A proline at the start of a short helix, with a phenylalanine and a leucine close by, marks this site on a bacterial Xcc1710-like domain-containing protein. Beside this nonpolar patch lie a strand and another helix, both carrying charged side chains.

The target's sequence is: MKLHSPATVGLLAITSYDAGHIAVNGRRLTKSFLLTPHRLIEDWPPDSLDSVTESDLQAVADLDCPIVLLGTGPRQRFPAPALLRALAERRIGVEVMDSGAACRTYNVLMAEGRDVAAVLIIECAN

The starting design, a minibinder of 65 residues, is: MTYEEFMKLSREEKKEVLKEKMKQKLAYYKKLREEGIDVPIIGINMIYDPKTFREHKDEILKEIQ

Predicted structure:
Amino acid sequence: MKLHSPATVGLLAITSYDAGHIAVNGRRLTKSFLLTPHRLIEDWPPDSLDSVTESDLQAVADLDCPIVLLGTGPRQRFPAPALLRALAERRIGVEVMDSGAACRTYNVLMAEGRDVAAVLIIECAN
Amino acid sequence: MTYEEFMKLSREEKKEVLKEKMKQKLAYYKKLREEGIDVPIIGINMIYDPKTFREHKDEILKEIQ
Repeated sequence: MKLHSPATVGLLAITSYDAGHIAVNGRRLTKSFLLTPHRLIEDWPPDSLDSVTESDLQAVADLDCPIVLLGTGPRQRFPAPALLRALAERRIGVEVMDSGAACRTYNVLMAEGRDVAAVLIIECAN
Repeated sequence: MTYEEFMKLSREEKKEVLKEKMKQKLAYYKKLREEGIDVPIIGINMIYDPKTFREHKDEILKEIQ
């Protein structure tokens, strides 16, 4: 799926995605990552929702964006409520969706000038 | 269902898919509240496909109560 790039210069946009990759400003990523309009963070370890820990979501909370899109991989899945504790303590708004939907939604919010973080889980094909 | 398959659906079929996803989201937020995990709800516009949802928003919200 190719996405139209936002007109905003200097911001990070999702430019394409499929089941095995997501591209940010044309750069292909095949492992899960965190994305804000200003930061691409590739050293985020989970490879599925099942492997996400509270510490992993603490790292997301520490980005200090008021909006988090949680892209749960190829299918929409809802995490155990306790995993969201760090986000709730900071009153961060969380939306849960599959990673493709998160890509589409991130670009919309970023183009509207919103301060948003996307958590983009990419599952191994194997 | 893939996003390509979703985009080929009729208007009414797309609306029903979005209704189901919205119901799942609302049920999850109720569960969060019951467990004391109180995250703000950012907005209903942020489900599956924001552009399609915005076209059907009023109908979906009315039908799911």

That proline is the target's P81, and the binder's second helix lies against it. A long binder loop then crosses the target strand bearing E95, while the binder's first and third helices reach the target helix bearing R104 and E112. All structures and changes in binding described here are computational predictions, not observations. Each candidate is compared with the reference, meaning the best design up to that point.

What do K25E, V39Y and D49P do to the starting design?

Computed binding goes down sharply, and the binder cannot be placed reliably on the target. K25E puts a negative charge where a lysine formed a salt bridge with target E95, V39Y may crowd target A88, and D49P restricts the loop's backbone. Any of the three could be responsible.

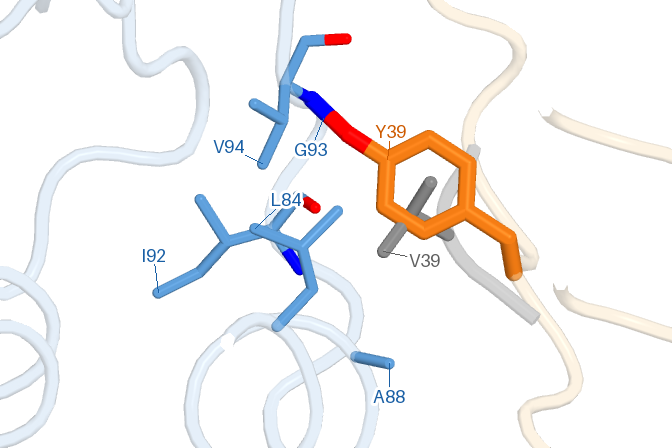
V39Y is shown near target L84, A88 and V94, with the old side chain gray, the new one orange and the target's residues blue. Throughout, dashed lines are the polar contacts of just the one model drawn; the discussion ignores those that don't recur across predictions.

How does a candidate with P40E, I42H and Y48E fare?

The modelled interaction gets much weaker. The binder's E40 gains a salt bridge with target R91 but gives up the proline's contact with I92 and G93, while its H42 hydrogen bonds to the backbone of target P66. Binder E48 ends up near target D98, and repulsion between these acids may help outweigh the new bonds.

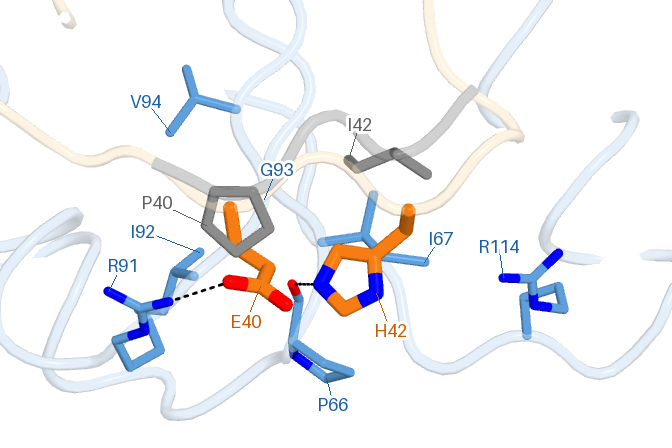
I42H and P40E appear beside target P66, I67, R91 and G93.

What about Y3Q, I37S, V39Y and R54F together?

They are predicted to weaken binding greatly, leaving no dependable bound arrangement. Serine offers little to replace the isoleucine that lay against target P81, L84 and R85, and phenylalanine cannot form a salt bridge with target E112. V39Y appears in a failed combination again, though its own share is unknown.

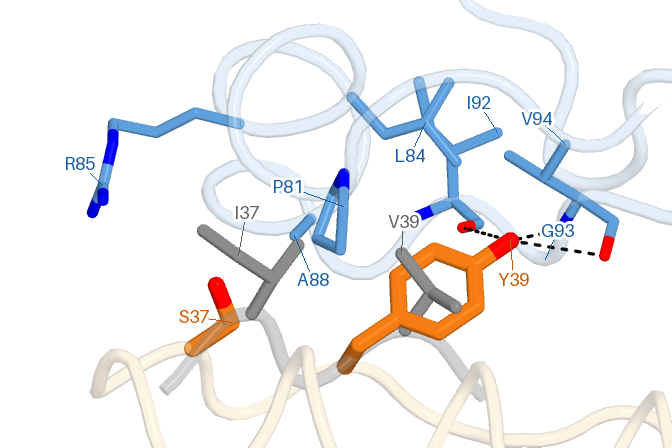
V39Y and I37S are drawn with target P81, L84, R85 and A88.

Does I42N alone make a difference?

Computed binding stays about level, and the starting design remains the reference. This loop position trades side-chain contact with target I67, G93 and E95 for a hydrogen bond to the backbone of target P66. Apparently it does not need to be hydrophobic.

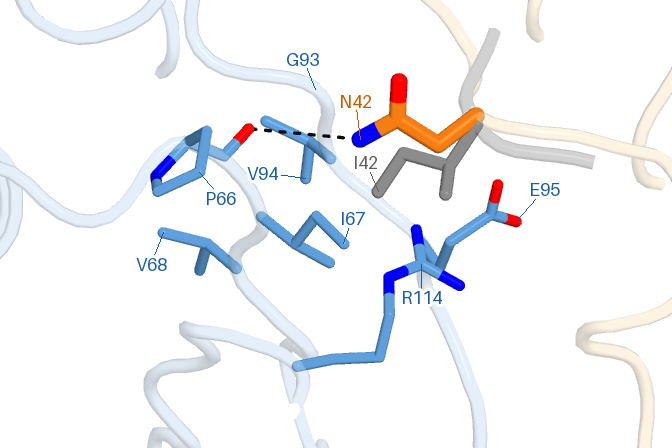
I42N is shown among target P66, I67, G93 and E95.

What follows from P40W, M46K and P50M?

The modelled interaction gets far weaker. The tryptophan still covers target R91, I92 and G93, but binder K46 and M50 let go of target T105, V108 and L109, and binder Y48 loses its backbone hydrogen bond to target R104. A looser hold on that target helix is a plausible cause, as is greater flexibility after the removal of two prolines.

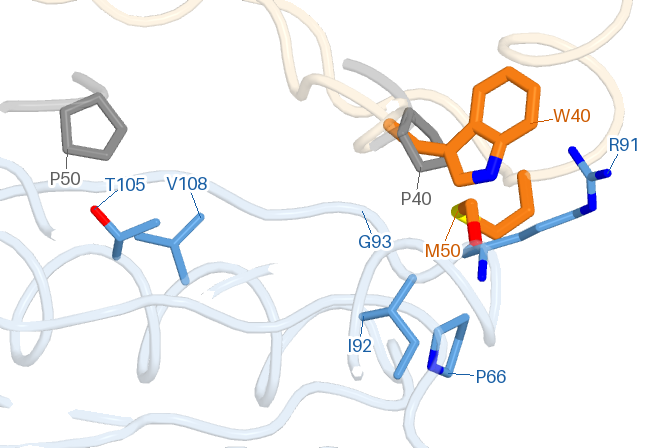
P40W and P50M appear with target R91, I92, T105 and V108.

What happens with Y3W in the binder's first helix?

Computed binding goes down. Tryptophan rests against target M1 and R104 just as tyrosine does, so the contacts do not explain the loss. The larger ring may simply fit less well.

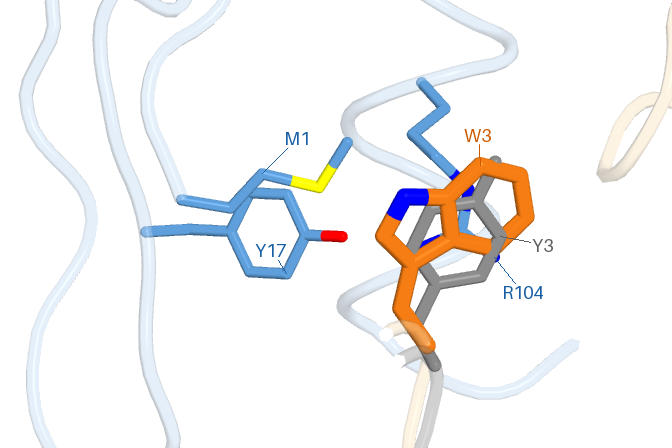
Y3W is shown beside target M1, Y17 and R104.

And I42H by itself?

It is predicted to leave binding essentially unchanged and is not kept. The histidine stays against target I67 and G93 and hydrogen bonds to the backbone at P66 and G93, while binder D38 gains a salt bridge with target R91. This suggests that the earlier loss with I42H owes more to its companions, P40E and Y48E.

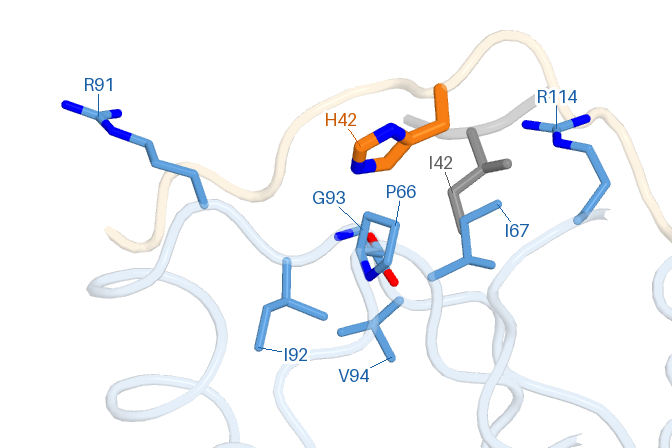
I42H is drawn with target P66, I67, R91 and G93.

What does H56L do in the binder's third helix?

The modelled interaction gets stronger, and this candidate becomes the reference. Neither histidine nor leucine keeps up a contact with the target, and the only interface change is that binder I42 leaves target E95. The contacts offer no explanation, although leucine favors helices and might steady the binder's fold.

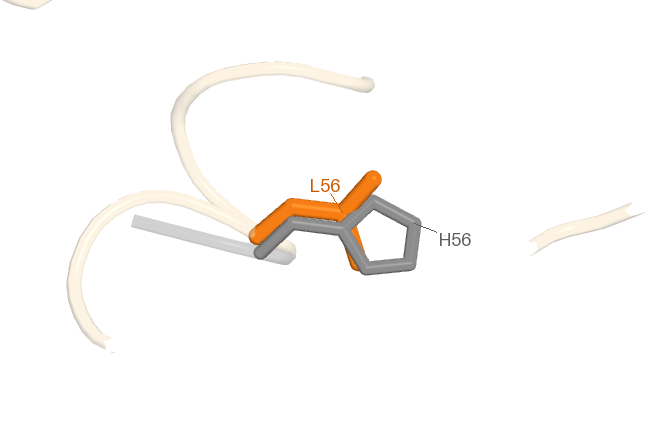
H56L is shown with no target residue near enough to draw.

With L56 in place, how do K31Q, G43F, R54K and K62E perform?

Computed binding goes down a long way. The substituted positions behave much as before: binder Q31 meets target P81, K54 keeps the salt bridge with target E112, F43 only grazes target E95, and E62 stays off the interface. Elsewhere, binder Q24 loses its hydrogen bond to target Q76 and binder M46 leaves target L109, but no contact clearly accounts for so large a drop.

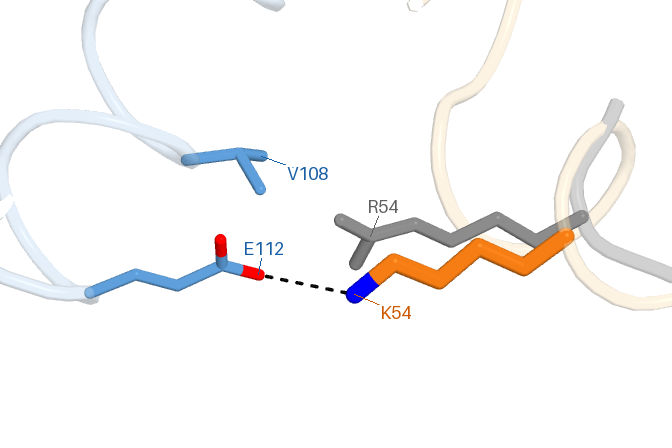
R54K appears next to target V108 and E112.

What is the effect of Y3E, K31W and V39F?

This set is predicted to weaken binding severely. Yet binder E3 forms a salt bridge with target R104 and a hydrogen bond with Y17, and binder W31 stays on target P81. The new F39 reaches target L84 as binder I37 loses it, hinting that the ring displaces a neighbor. Losing the aromatic side chain at position 3 may also cost more than the new bonds return.

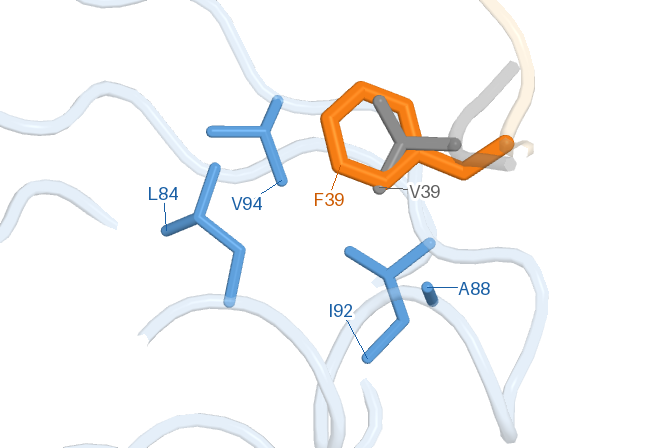
V39F is shown among target L84, A88, I92 and V94.

Where do Q24N, Y28I, Y29I and I37E lead?

The modelled interaction gets much weaker, and the binder's placement becomes uncertain. In the reference, binder Y28 lies against target F78, P79 and L84, and the two tyrosines hydrogen bond to the target backbone at P79 and V94. Isoleucine has neither their ring nor their hydroxyl, and I37E brings charge to the same largely nonpolar patch, so several supports probably go at once.

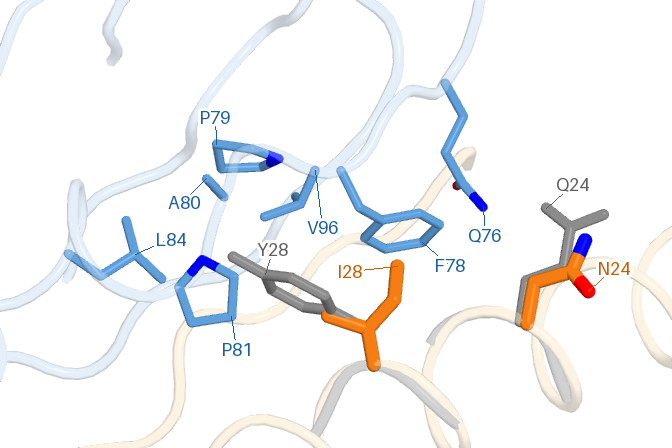
Y28I and Q24N, laid onto the earlier design's pose, are drawn with target Q76, F78, P79 and L84.

How about D38G, I42S, Y48D and R54K?

Computed binding goes down steeply. Binder S42 gains a hydrogen bond to target E95, but K54 no longer holds target E112, and position 48 loses its backbone bond to target R104. The aspartate there sits near target D98, as the earlier glutamate did, which again suggests repulsion without isolating it.

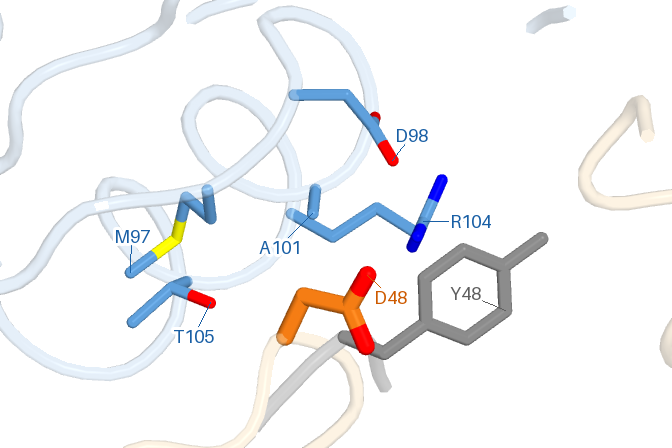
Y48D appears beside target D98, R104 and T105.

What comes of combining L32M, I42N, G43L and K51L?

They are predicted to strengthen binding, and all four pass into the reference. Binder L51 settles against target V108, where lysine made no lasting contact, L43 makes a backbone hydrogen bond to target E95, and M32 keeps its place on target P81 and L84. Binder I44 takes over target L109 from M46, and binder Y28 and I37 extend onto target P81 and A82, respectively. Better nonpolar coverage may explain the gain, but no single substitution can claim it.

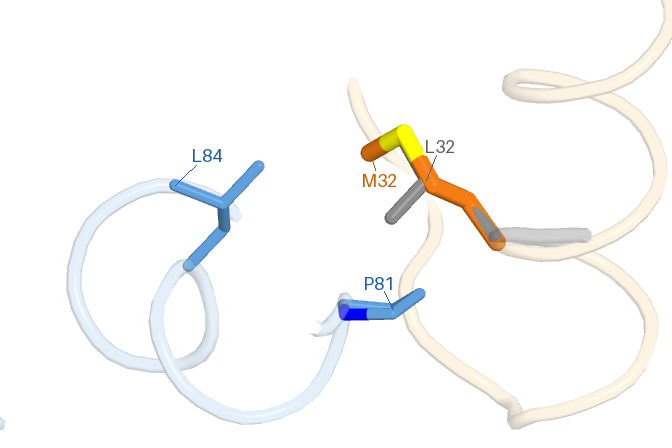
L32M is shown against target P81 and L84.

How does the new reference respond to N45D?

Its modelled interaction gets far weaker. In the binder's loop, N45 nestles against target M97 and T105, hydrogen bonds to T105, and uses its backbone to bond to target E95. Aspartate retains only T105 as a partner, and binder P50 and L51 slip off target T105 and V108, respectively. The two side chains are nearly the same size, so the likely trouble is the added charge or the loss of the amide's hydrogen bond donor.

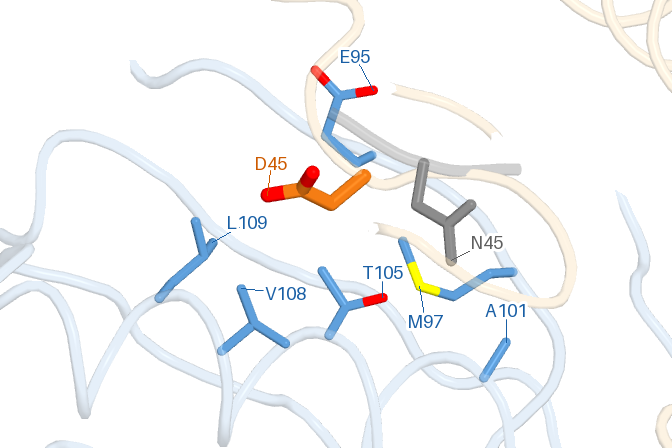
N45D is drawn with target E95, M97, T105 and V108.

What do Q24E, K25G and K31Q bring to the binder's second helix?

Computed binding goes up, making this candidate the reference. Position 24 still only brushes target Q76 and F78, position 31 stays on target P81, and glycine removes the salt bridge with target E95. The contacts do not explain the gain, but they show that this design can do without that bridge.

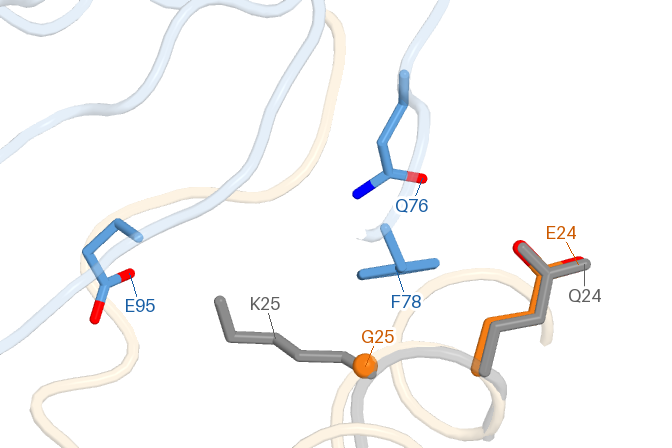
Q24E and K25G appear near target Q76, F78 and E95.

What if Y28L, Q31W, N45Y and L51F are made together?

They are predicted to weaken binding drastically, with no trustworthy model of the complex. Leucine cannot supply the tyrosine side chain's hydrogen bond to the backbone of target P79, and a ring at position 45 may be too large for the space by target M97 and T105. The bulkier residues facing target P81 and V108 could contribute too.

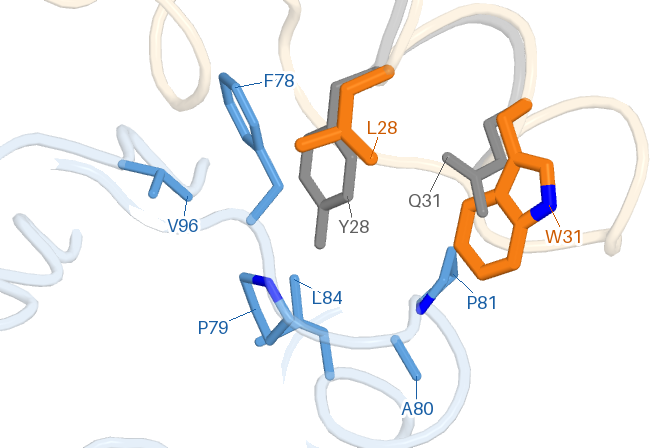
Y28L and Q31W, laid onto the earlier design's pose, are shown with target F78, P79, P81 and L84.

How do M32I, P40N and L43E compare with the reference?

The modelled interaction gets much weaker. Binder positions 32 and 37 both lose target L84, N40 gives up target R91 and I92, and binder Y29 loses a hydrogen bond to target E95. Binder E43 keeps its backbone bond to E95 but adds an acid to that neighborhood. Thinner nonpolar contact is a reasonable suspect.

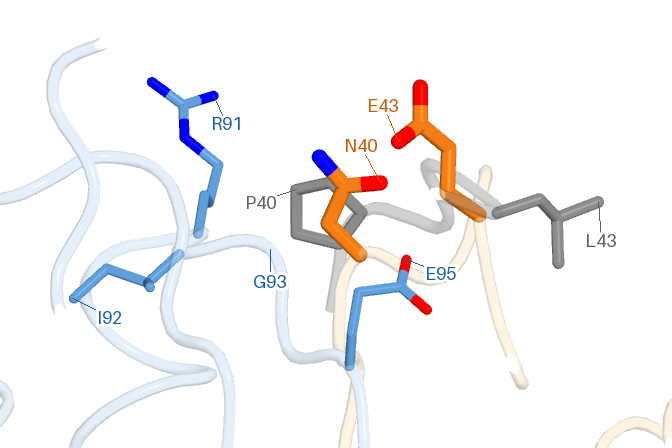
P40N and L43E are drawn beside target R91, I92, G93 and E95.

What does R54Y do on its own?

Computed binding goes down sharply. The arginine's salt bridge with target E112 disappears, and the tyrosine merely skims target V108, L109, E112 and R114. Binder N45 also loses its backbone bond to target E95, suggesting that the charge pair helps hold the neighboring loop in position.

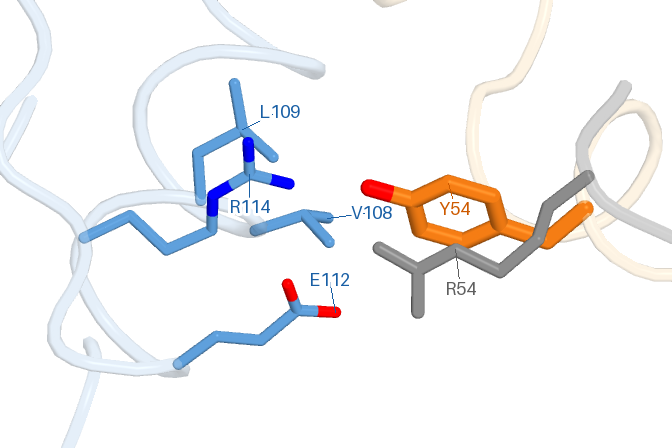
R54Y appears with target V108, L109, E112 and R114.

And what does Y3Q do alone?

It is predicted to weaken binding greatly. Glutamine still touches target M1 and R104, and binder N42 even gains a backbone bond to target E95, so the contacts leave the drop unexplained. A flat ring of tyrosine's size may suit the methionine and arginine best, which would also fit the milder loss with tryptophan and the poor result of the set containing Y3E.

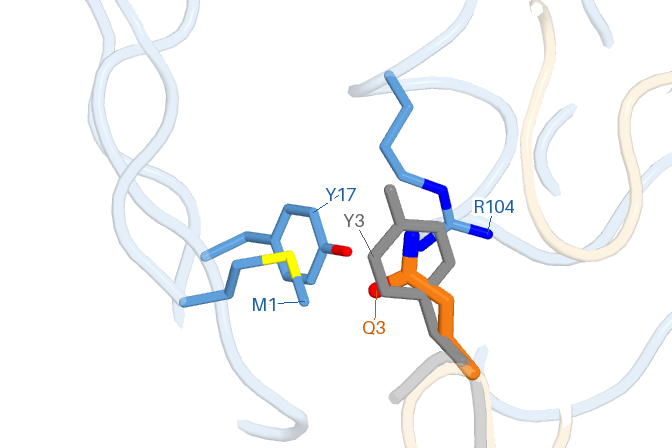
Y3Q is shown next to target M1, Y17 and R104.

Which design comes out best overall?

It is the one carrying Q24E, K25G, K31Q, L32M, I42N, G43L, K51L and H56L. Its modelled interaction is far stronger than the starting design's, and its interface is predicted with confidence.

Its sequence is: MTYEEFMKLSREEKKEVLKEKMKEGLAYYKQMREEGIDVPINLINMIYDPLTFRELKDEILKEIQ

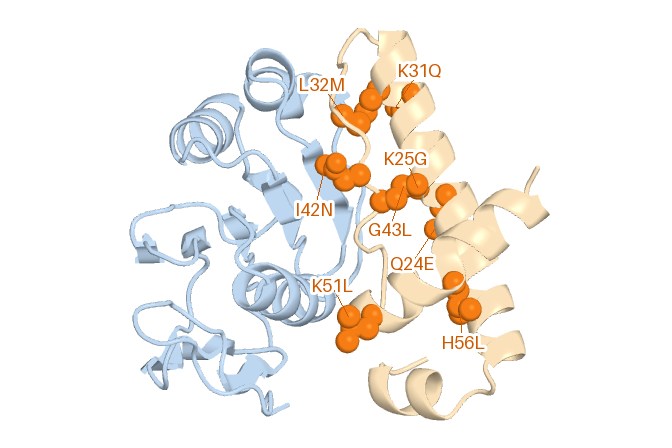
The whole final complex shows the target in pale blue, the binder in pale orange and the side chains that differ from the start as orange spheres.

So what does this target want from a binder?

Around target F78, P81 and L84, the predictions favor broad nonpolar cover from binder Y28, a methionine or leucine at 32, and I37, with Y28 and Y29 also hydrogen bonding to the target backbone. They favor compact V39 and P40 against target A88 and R91 to G93. The evidence for these positions comes from combined substitutions, as does the case for leucine at 51 against target V108.

Single substitutions give firmer support to tyrosine at 3 against target M1 and R104, neutral asparagine at 45 by target M97 and T105, and arginine at 54 opposite target E112. Leucine at 56 helps computed binding from outside the interface. In the best design, the backbone of binder residues 43 to 45 bonds to target E95 with no need for a lysine at 25, and position 42 accepts isoleucine, asparagine or histidine in the starting background.

The predictions argue against aspartate at 45 and against giving up Y3 or R54. More tentatively, they discourage acids at 48 near target D98, aromatic rings at 39 and polar residues at 37. Added hydrogen bonds and salt bridges do not by themselves ensure stronger computed binding when the existing fit is disturbed.